# Nanobody mutants against a DUF1902 domain-containing protein

The target is a DUF1902 domain-containing protein from Eubacteriales.

Target sequence: MKYVVFSCETADPEQEIGCTYGIYAENLRISDITSIREEAEELAALLNRMEVSPIHFRDVVEDFVEEKSSL

Starting nanobody, numbered sequentially like the target: QVQLQESGGGLVQAGGSLRLSCAASGSTLSFGVWGWYRQAPGKEREQVAGILLRSYTKYADSVKGRFTISRDNDTVYLQMNSLKPEDTAVYYCAAERFSDLPLSDEYQYWGQGTQVTVSS

Computed backbone of the complex, before any changes:
Amino acid sequence: MKYVVFSCETADPEQEIGCTYGIYAENLRISDITSIREEAEELAALLNRMEVSPIHFRDVVEDFVEEKSSL
Amino acid sequence: QVQLQESGGGLVQAGGSLRLSCAASGSTLSFGVWGWYRQAPGKEREQVAGILLRSYTKYADSVKGRFTISRDNDTVYLQMNSLKPEDTAVYYCAAERFSDLPLSDEYQYWGQGTQVTVSS
Repeated sequence: MKYVVFSCETADPEQEIGCTYGIYAENLRISDITSIREEAEELAALLNRMEVSPIHFRDVVEDFVEEKSSL
Repeated sequence: QVQLQESGGGLVQAGGSLRLSCAASGSTLSFGVWGWYRQAPGKEREQVAGILLRSYTKYADSVKGRFTISRDNDTVYLQMNSLKPEDTAVYYCAAERFSDLPLSDEYQYWGQGTQVTVSS
């Protein structure tokens, strides 16, 4: 299983067009994880290195978001 | 300066239990991966447990079902049950930062180690 970063744009007319980053693997994806590409790349690398099972993918992403907000 | 300090080691009879603690201090940066490693004299250091972020864990086959890694903020624990003489080693805590861009070994930090001795 390989986790890959992808980018997406926000089309909110109240804000400038921005870029957020998500991660996908086969038929699983989570959009809008972070606005910082380096963070998404690091998380994907950790997911791959730890060989995270797909059933835990969302749990790990949630942990990541919570950990970053505590900084 | 990040510092990791292990505690909780000691002498215990086979079948007994110990709980190791590892406290991180000296940095406001997040760690992405924590691990417990052990090294017996004359042997290579091996990972016995790891935790990714807050809840995802992995274990070496030799300790599955007996050891449990857990995390509370900047403190990581290793609960060791049903201890065997072959678990005798110096146990090290290690952590990796992930909030900065990866640079070689500067993202890996190690404690001084705590001795665990399991008598038969």

All structures and changes in binding here are computed, not measured.

## V33L

What does one extra carbon do at position 33 in the binder's CDR1? V33L is predicted to strengthen binding. Valine only grazes the target's Leu46 and Arg49, whereas leucine packs against its Met50, so the longer side chain probably reaches a hydrophobic surface more fully. The binder's Tyr56 also gains a hydrogen bond to the backbone of target Ser53. This mutant becomes the baseline.

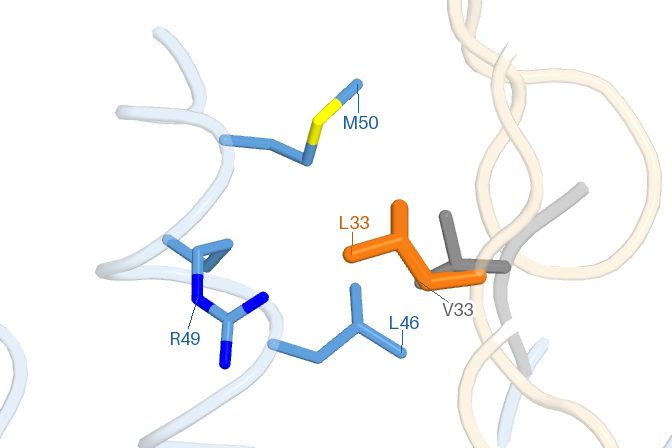
V33L beside target Leu46, Arg49 and Met50, with the old side chain gray, the new one orange and the target's residues blue. Each close-up shows one of several predicted models, with close polar atoms joined by dashes; the description keeps to bonds found in a majority of the models.

## L101M/D105Y/E106D

How does CDR3 respond to L101M/D105Y/E106D? Predicted affinity is lower, and the baseline stands. The binder's Leu101 packs against target Leu46, and its Asp105 and Glu106 brush target Arg49, but none of their replacements holds a steady contact. Losing the hydrophobic contact may matter, though the mutations' effects cannot be separated.

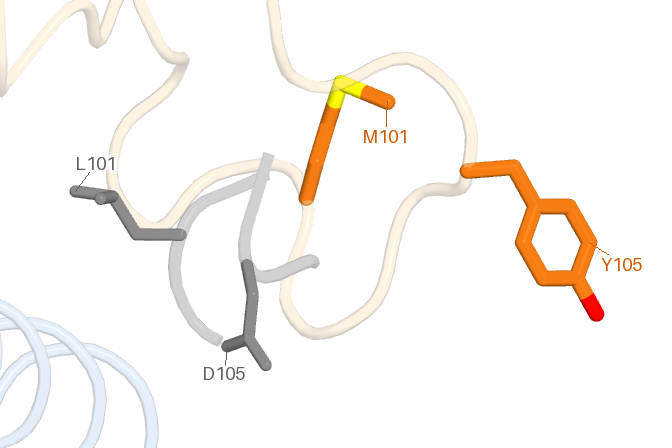
L101M and D105Y, with the old binder laid onto the new pose and no target residue near enough to draw.

## S30G/L33R/Y56F

What follows when CDR1 and CDR2 change together in S30G/L33R/Y56F? The modelled interface deteriorates sharply, and the mutant is discarded. No reliable pose emerges, so its contacts cannot be read. Arginine puts a charge where the binder's Leu33 meets target Met50, and phenylalanine lacks the hydroxyl of Tyr56, which hydrogen-bonds to target Ser53. Either could be costly, as could a more flexible loop with glycine at 30.

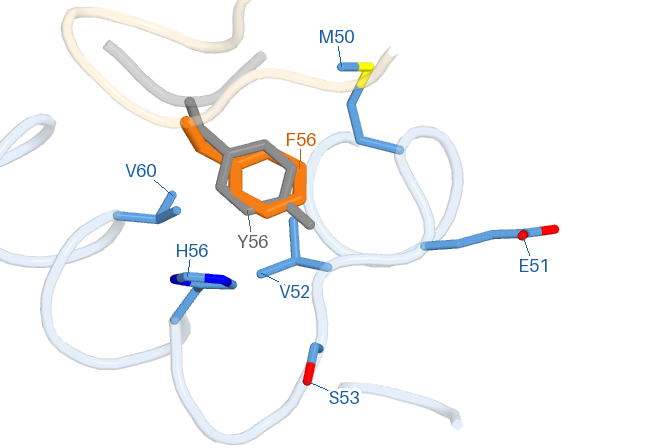
Y56F with target Met50, Val52, Ser53, His56 and Val60.

## E106D

Does it matter if E106D alone shortens a CDR3 side chain while keeping its charge? The mutation is predicted to impair binding and is not kept. Glutamate's faint contact with target Arg49 disappears, and the binder's Leu53 and Leu101 both leave target Leu46. So small a local change explains little, although it may shift how the loops sit.

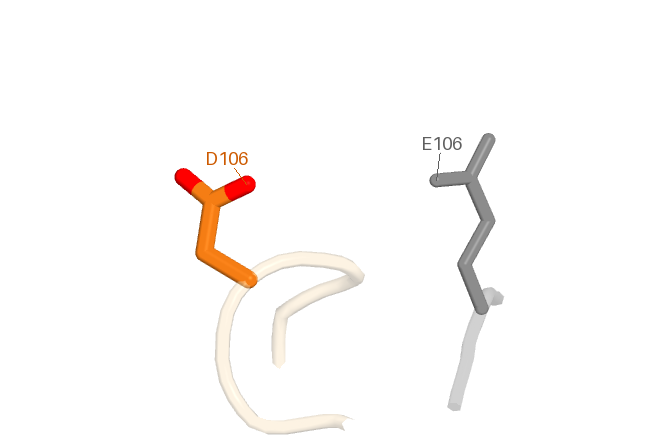
E106D, with the old binder laid onto the new pose and no target residue within drawing range.

## S30G/D105G

What happens when S30G/D105G places glycines in CDR1 and CDR3? This mutant is predicted to bind worse, leaving the baseline in place. Binder position 30 has no steady contact before or after, and position 105 still just brushes target Arg49. The binder's Pro102 loses its packing on target Glu41. Added flexibility is a possible cause, but the contacts say little.

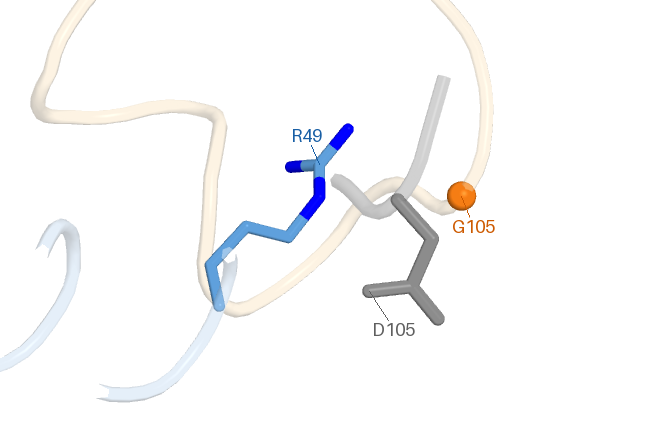
D105G near target Arg49, with the old binder laid onto the new pose.

## S55I

How does a hydrophobic side chain fare at CDR2 position 55? S55I is predicted to weaken binding and is dropped. Serine hydrogen-bonds to target Asp63, while isoleucine packs against it and bonds only through the backbone. A nonpolar group is probably a poor partner for this carboxylate. Nearby, the binder's Arg54 gains a backbone hydrogen bond to Asp63 but stops packing on target Glu66.

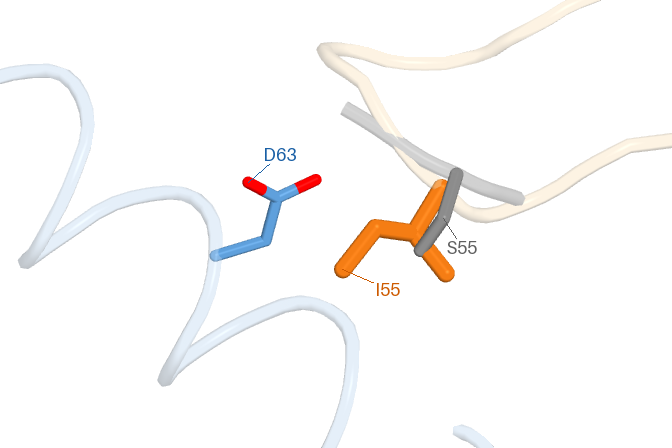
S55I beside target Asp63.

## P102L/D105G

What does P102L/D105G do to CDR3's hold on the target? Predicted affinity falls, so the baseline stays. The binder's Pro102 packs on target Glu41 and Glu42, but leucine here only skims Glu41 and Ala45. Gly105 gains a backbone hydrogen bond to target Arg49 as the binder's Ser104 loses one. Trading proline and aspartate for less constrained residues may loosen the loop.

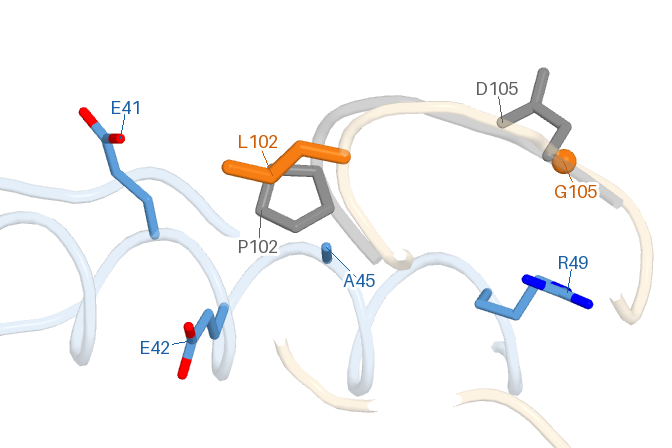
P102L and D105G with target Glu41, Glu42, Ala45 and Arg49.

## K58T/D105W

What comes of a smaller residue in CDR2 and a larger one in CDR3, as in K58T/D105W? The modelled interface deteriorates, and neither mutation is retained. The binder's Lys58 packs on target Met50 and hydrogen-bonds to its backbone, while threonine, probably too short, makes no steady contact. Trp105 does pack on target Arg49, but the binder's Leu101 leaves target Leu46. A new contact need not mean a net gain.

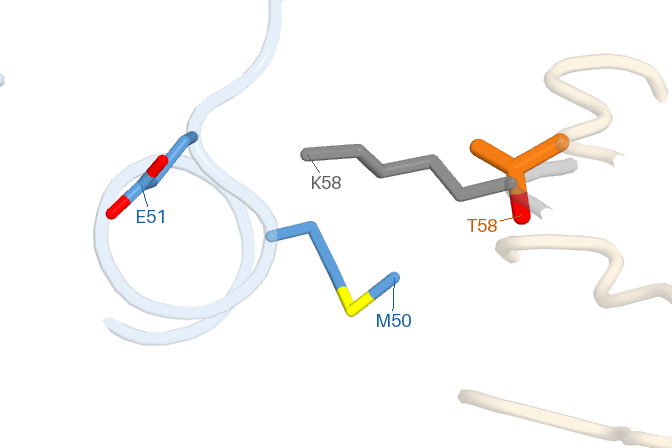
K58T with target Met50 and Glu51.

## L101V/P102L

What if two CDR3 neighbors change together, in L101V/P102L? The pair is predicted to improve binding and becomes the baseline. The binder's Val101 keeps the contact with target Leu46 and adds Glu42. Leu102 now packs on target Glu41 and Glu42, as proline did, and Asp105 gains a backbone hydrogen bond to target Arg49. Since P102L also appears in a mutant with lower predicted affinity, its fit may depend on the surrounding loop.

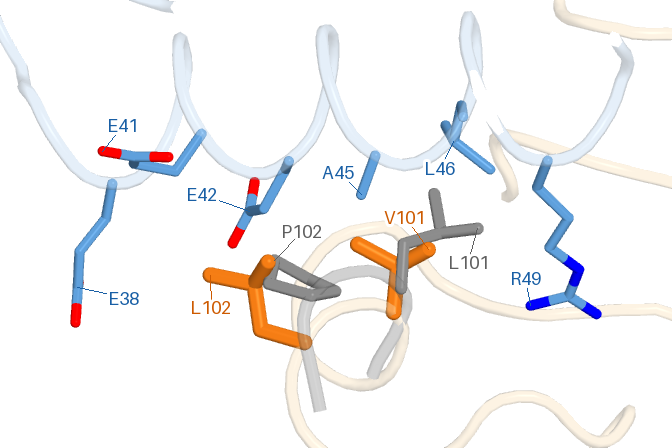
L101V and P102L with target Glu41, Glu42, Ala45, Leu46 and Arg49.

## G32P/S55R/E106D

How does a change in every CDR, G32P/S55R/E106D, turn out? Predicted affinity is higher, and all three mutations enter the baseline. The binder's Pro32 packs on target Leu46, where glycine had no steady contact, and may stiffen CDR1. Its Ser30 now hydrogen-bonds to target Glu67 and packs on Leu71.

In CDR2, serine at 55 bonded only to target Asp63, whereas arginine forms salt bridges with Asp59, Glu62 and Asp63, a natural match for this acidic helix. The binder's Arg54 gives up its bridge to Glu67, and Asp106 merely grazes target Arg49. Because E106D alone was predicted to weaken binding, the gain more likely comes from the other two, though neither is isolated.

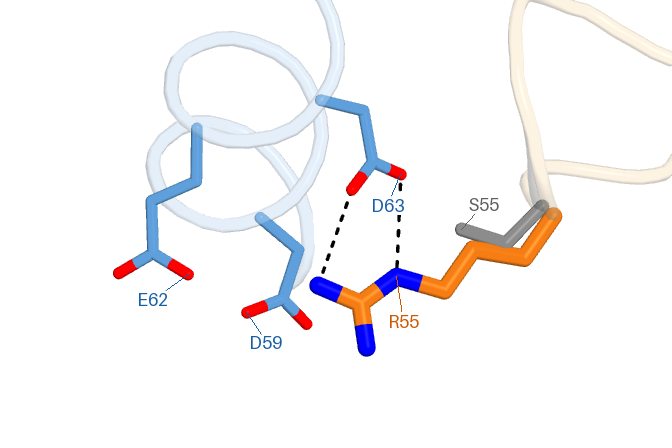
S55R with target Asp59, Glu62 and Asp63.

## R55K/F98E/D105A

What is the effect of rearranging charges in CDR2 and CDR3 with R55K/F98E/D105A? The mutant is predicted to bind far worse and is set aside. The binder's Lys55 bridges to target Glu66 but loses arginine's salt bridges. Its Phe98 packs on target Glu42, Phe64, Glu67, Lys68 and Leu71, whereas glutamate manages only Ala45 and a backbone hydrogen bond to Glu42. Ala105 loses hold of target Arg49. The missing ring, replaced by an acid near an acidic surface, is one plausible cause among several.

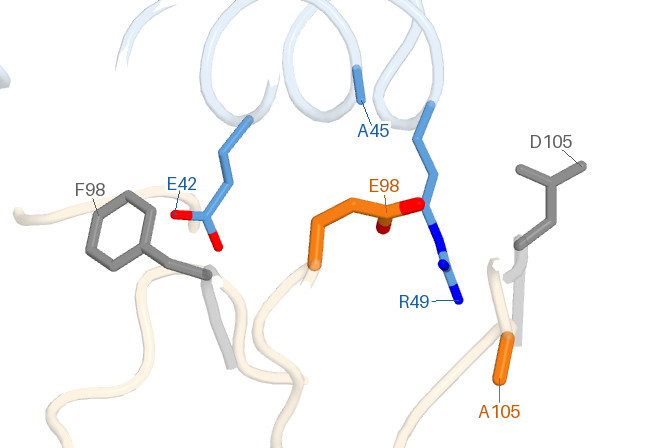
F98E and D105A with target Glu42, Ala45 and Arg49, the old binder laid onto the new pose.

## E96W

What happens when E96W exchanges a CDR3 acid for a large aromatic ring? Predicted affinity drops steeply, and the baseline is unchanged. Glutamate's salt bridge with target Arg49 gives way to packing against the same residue. The binder's Ser104 loses its backbone hydrogen bond to Arg49, and its Phe98 shifts from target Glu67 toward Leu46. These changes suggest that tryptophan's bulk disturbs the loop.

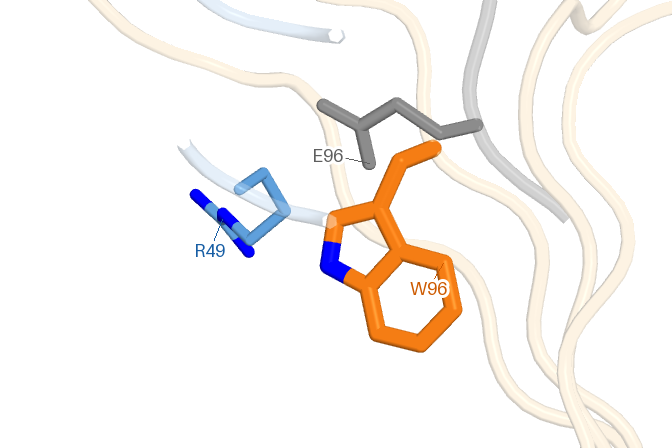
E96W beside target Arg49.

## F31I

Does the aromatic ring at CDR1 position 31 matter? F31I leaves predicted affinity about the same and is not adopted. Neither phenylalanine nor isoleucine makes steady contact with the target, which probably explains the tolerance. The binder's Phe98 picks up target Leu46 without evident benefit.

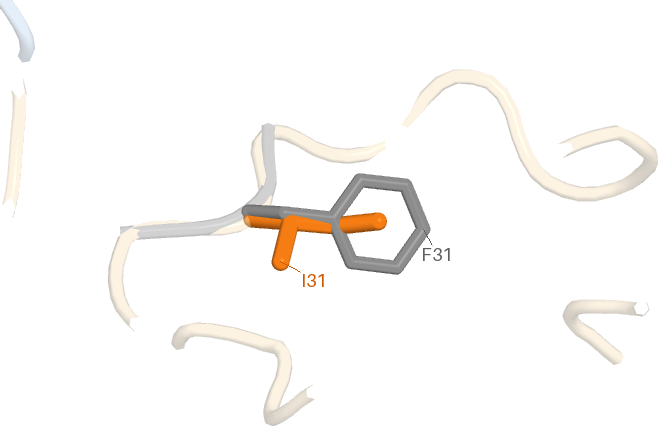
F31I, with no target residue close enough to draw.

## L33V/G50Y/Y56W

What does L33V/G50Y/Y56W do around the target's Met50? It is predicted to impair binding, so the baseline holds. The binder's Val33 keeps target Leu46 and Met50 but loses Arg49. Tyr50 packs on Met50, which glycine hardly reached, while the binder's Leu52 loses that contact. Trp56 preserves tyrosine's packing but not its hydrogen bond to target Ser53. The larger rings may crowd the patch, and the mutant also undoes the earlier V33L.

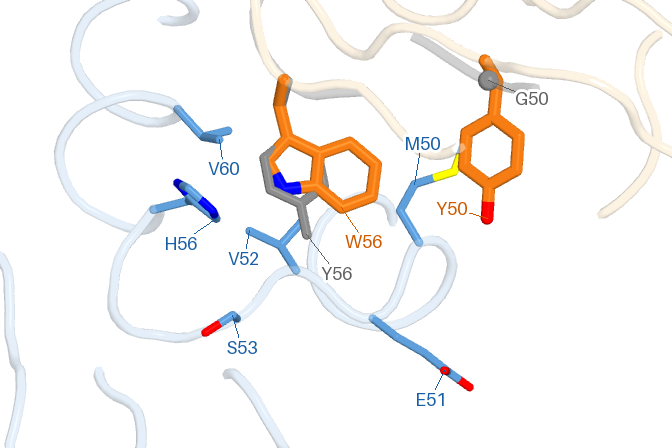
G50Y and Y56W with target Met50, Val52, Ser53, His56 and Val60.

## S30L/P32I

How does CDR1 fare with the aliphatic side chains of S30L/P32I? Predicted binding weakens greatly, and the mutant goes no further. The binder's Leu30 packs on target Glu67 but loses serine's hydrogen bond to it and the contact with Leu71. Ile32 still meets target Leu46, yet neighboring Leu33 loses both Leu46 and Arg49. Serine and proline may together hold the loop in a shape that seats Leu33.

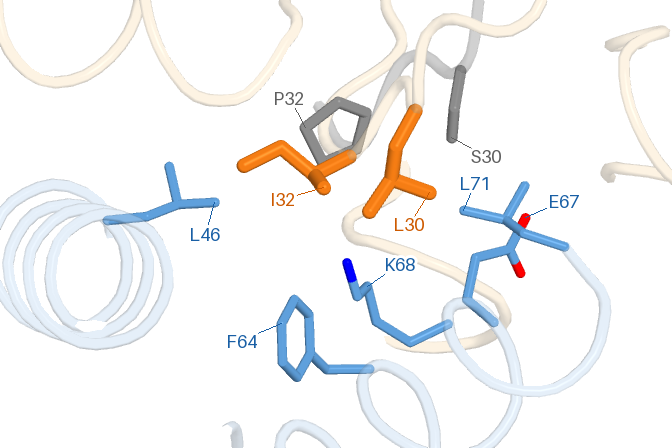
S30L and P32I with target Leu46, Phe64, Glu67, Lys68 and Leu71.

## F98S

What changes when F98S puts a small polar residue in CDR3? The modelled interface deteriorates, and phenylalanine stays. Serine hydrogen-bonds to target Glu42 but abandons the ring's packing, including that on Phe64, Lys68 and Leu71. The binder's Arg54 also loses its salt bridge to target Glu66. Made alone, this mutation supports the inference that position 98 needs a broad nonpolar surface.

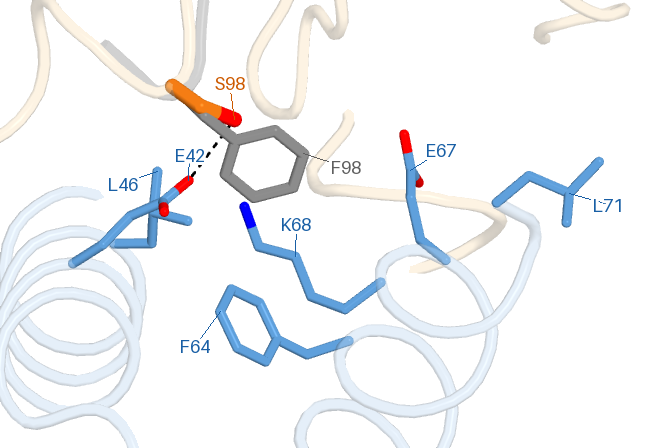
F98S with target Glu42, Leu46, Phe64, Glu67, Lys68 and Leu71.

## E96L

And what does leucine do at CDR3 position 96? E96L is predicted to bind about as well as the baseline, which is retained. The salt bridge with target Arg49 vanishes, and leucine only brushes Leu46 and Arg49. The bridge therefore seems dispensable, making bulk a likelier explanation than lost charge for the tryptophan result.

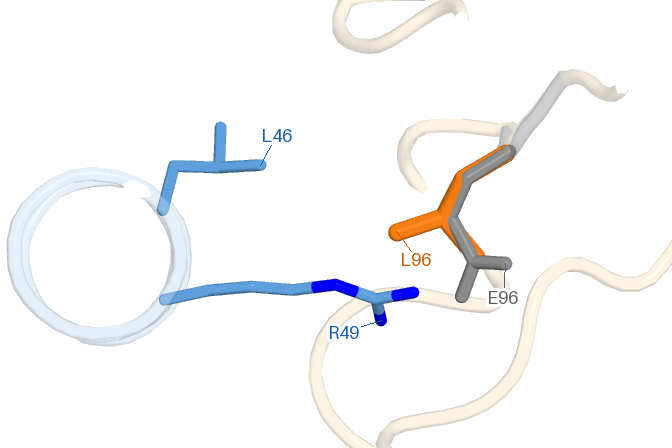
E96L with target Leu46 and Arg49.

## I51R/Y56H

How does CDR2 respond to the more polar pair I51R/Y56H? Predicted affinity is lower, and the mutant is not carried forward. The binder's Arg51, like isoleucine, scarcely meets target Met50. Histidine at binder position 56 still packs on the target's Val52, His56 and Val60, but loses Met50 and the hydrogen bond to Ser53. The smaller ring may lack the reach, although Arg51 could also unsettle the loop.

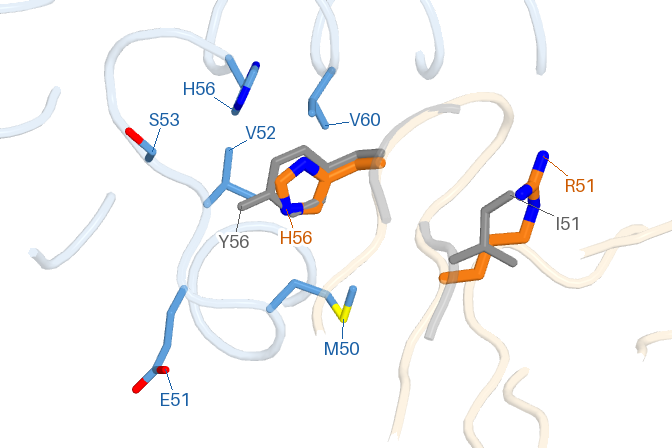
I51R and Y56H with target Met50, Val52, Ser53, His56 and Val60.

## The resulting design

The best design carries G32P/V33L/S55R/L101V/P102L/E106D. It is predicted to bind far better than the starting nanobody, and its interface is modelled with confidence.

Final sequence: QVQLQESGGGLVQAGGSLRLSCAASGSTLSFPLWGWYRQAPGKEREQVAGILLRRYTKYADSVKGRFTISRDNDTVYLQMNSLKPEDTAVYYCAAERFSDVLLSDDYQYWGQGTQVTVSS

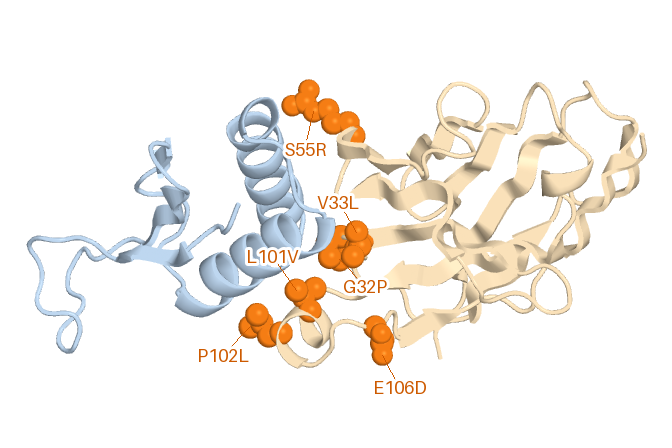
The whole final complex, with the target pale blue, the binder pale orange and the side chains that differ from the start as orange spheres.

## What this target wants

The predictions favor close nonpolar packing over the target's Leu46, Met50 and Val60, supplied by the binder's Pro32, Leu33, Leu52, Tyr56 and Val101. They also favor a large hydrophobic ring at binder position 98, against target Phe64 and Leu71. The support is most direct for Leu33 and Phe98, each tested by a single mutation.

Around this packing, the favored design answers the target's acidic helix, from Asp59 to Glu67, with the binder's Arg54, Arg55 and framework Arg71. It keeps Ser30 for a hydrogen bond to target Glu67, Tyr56 for one to Ser53, and Lys58 to reach Met50 and Glu51. In CDR3, Leu102 rests on target Glu41 and Glu42, while Ser104 and Asp105 make backbone hydrogen bonds with Arg49. Binder position 31 tolerates isoleucine, and 96 tolerates leucine.

The predictions disfavor tryptophan at 96, isoleucine at 55 and a small polar residue at 98. They also caution against replacing Ser30, Tyr56 or Asp105, although those positions change only alongside others, so their individual importance remains uncertain.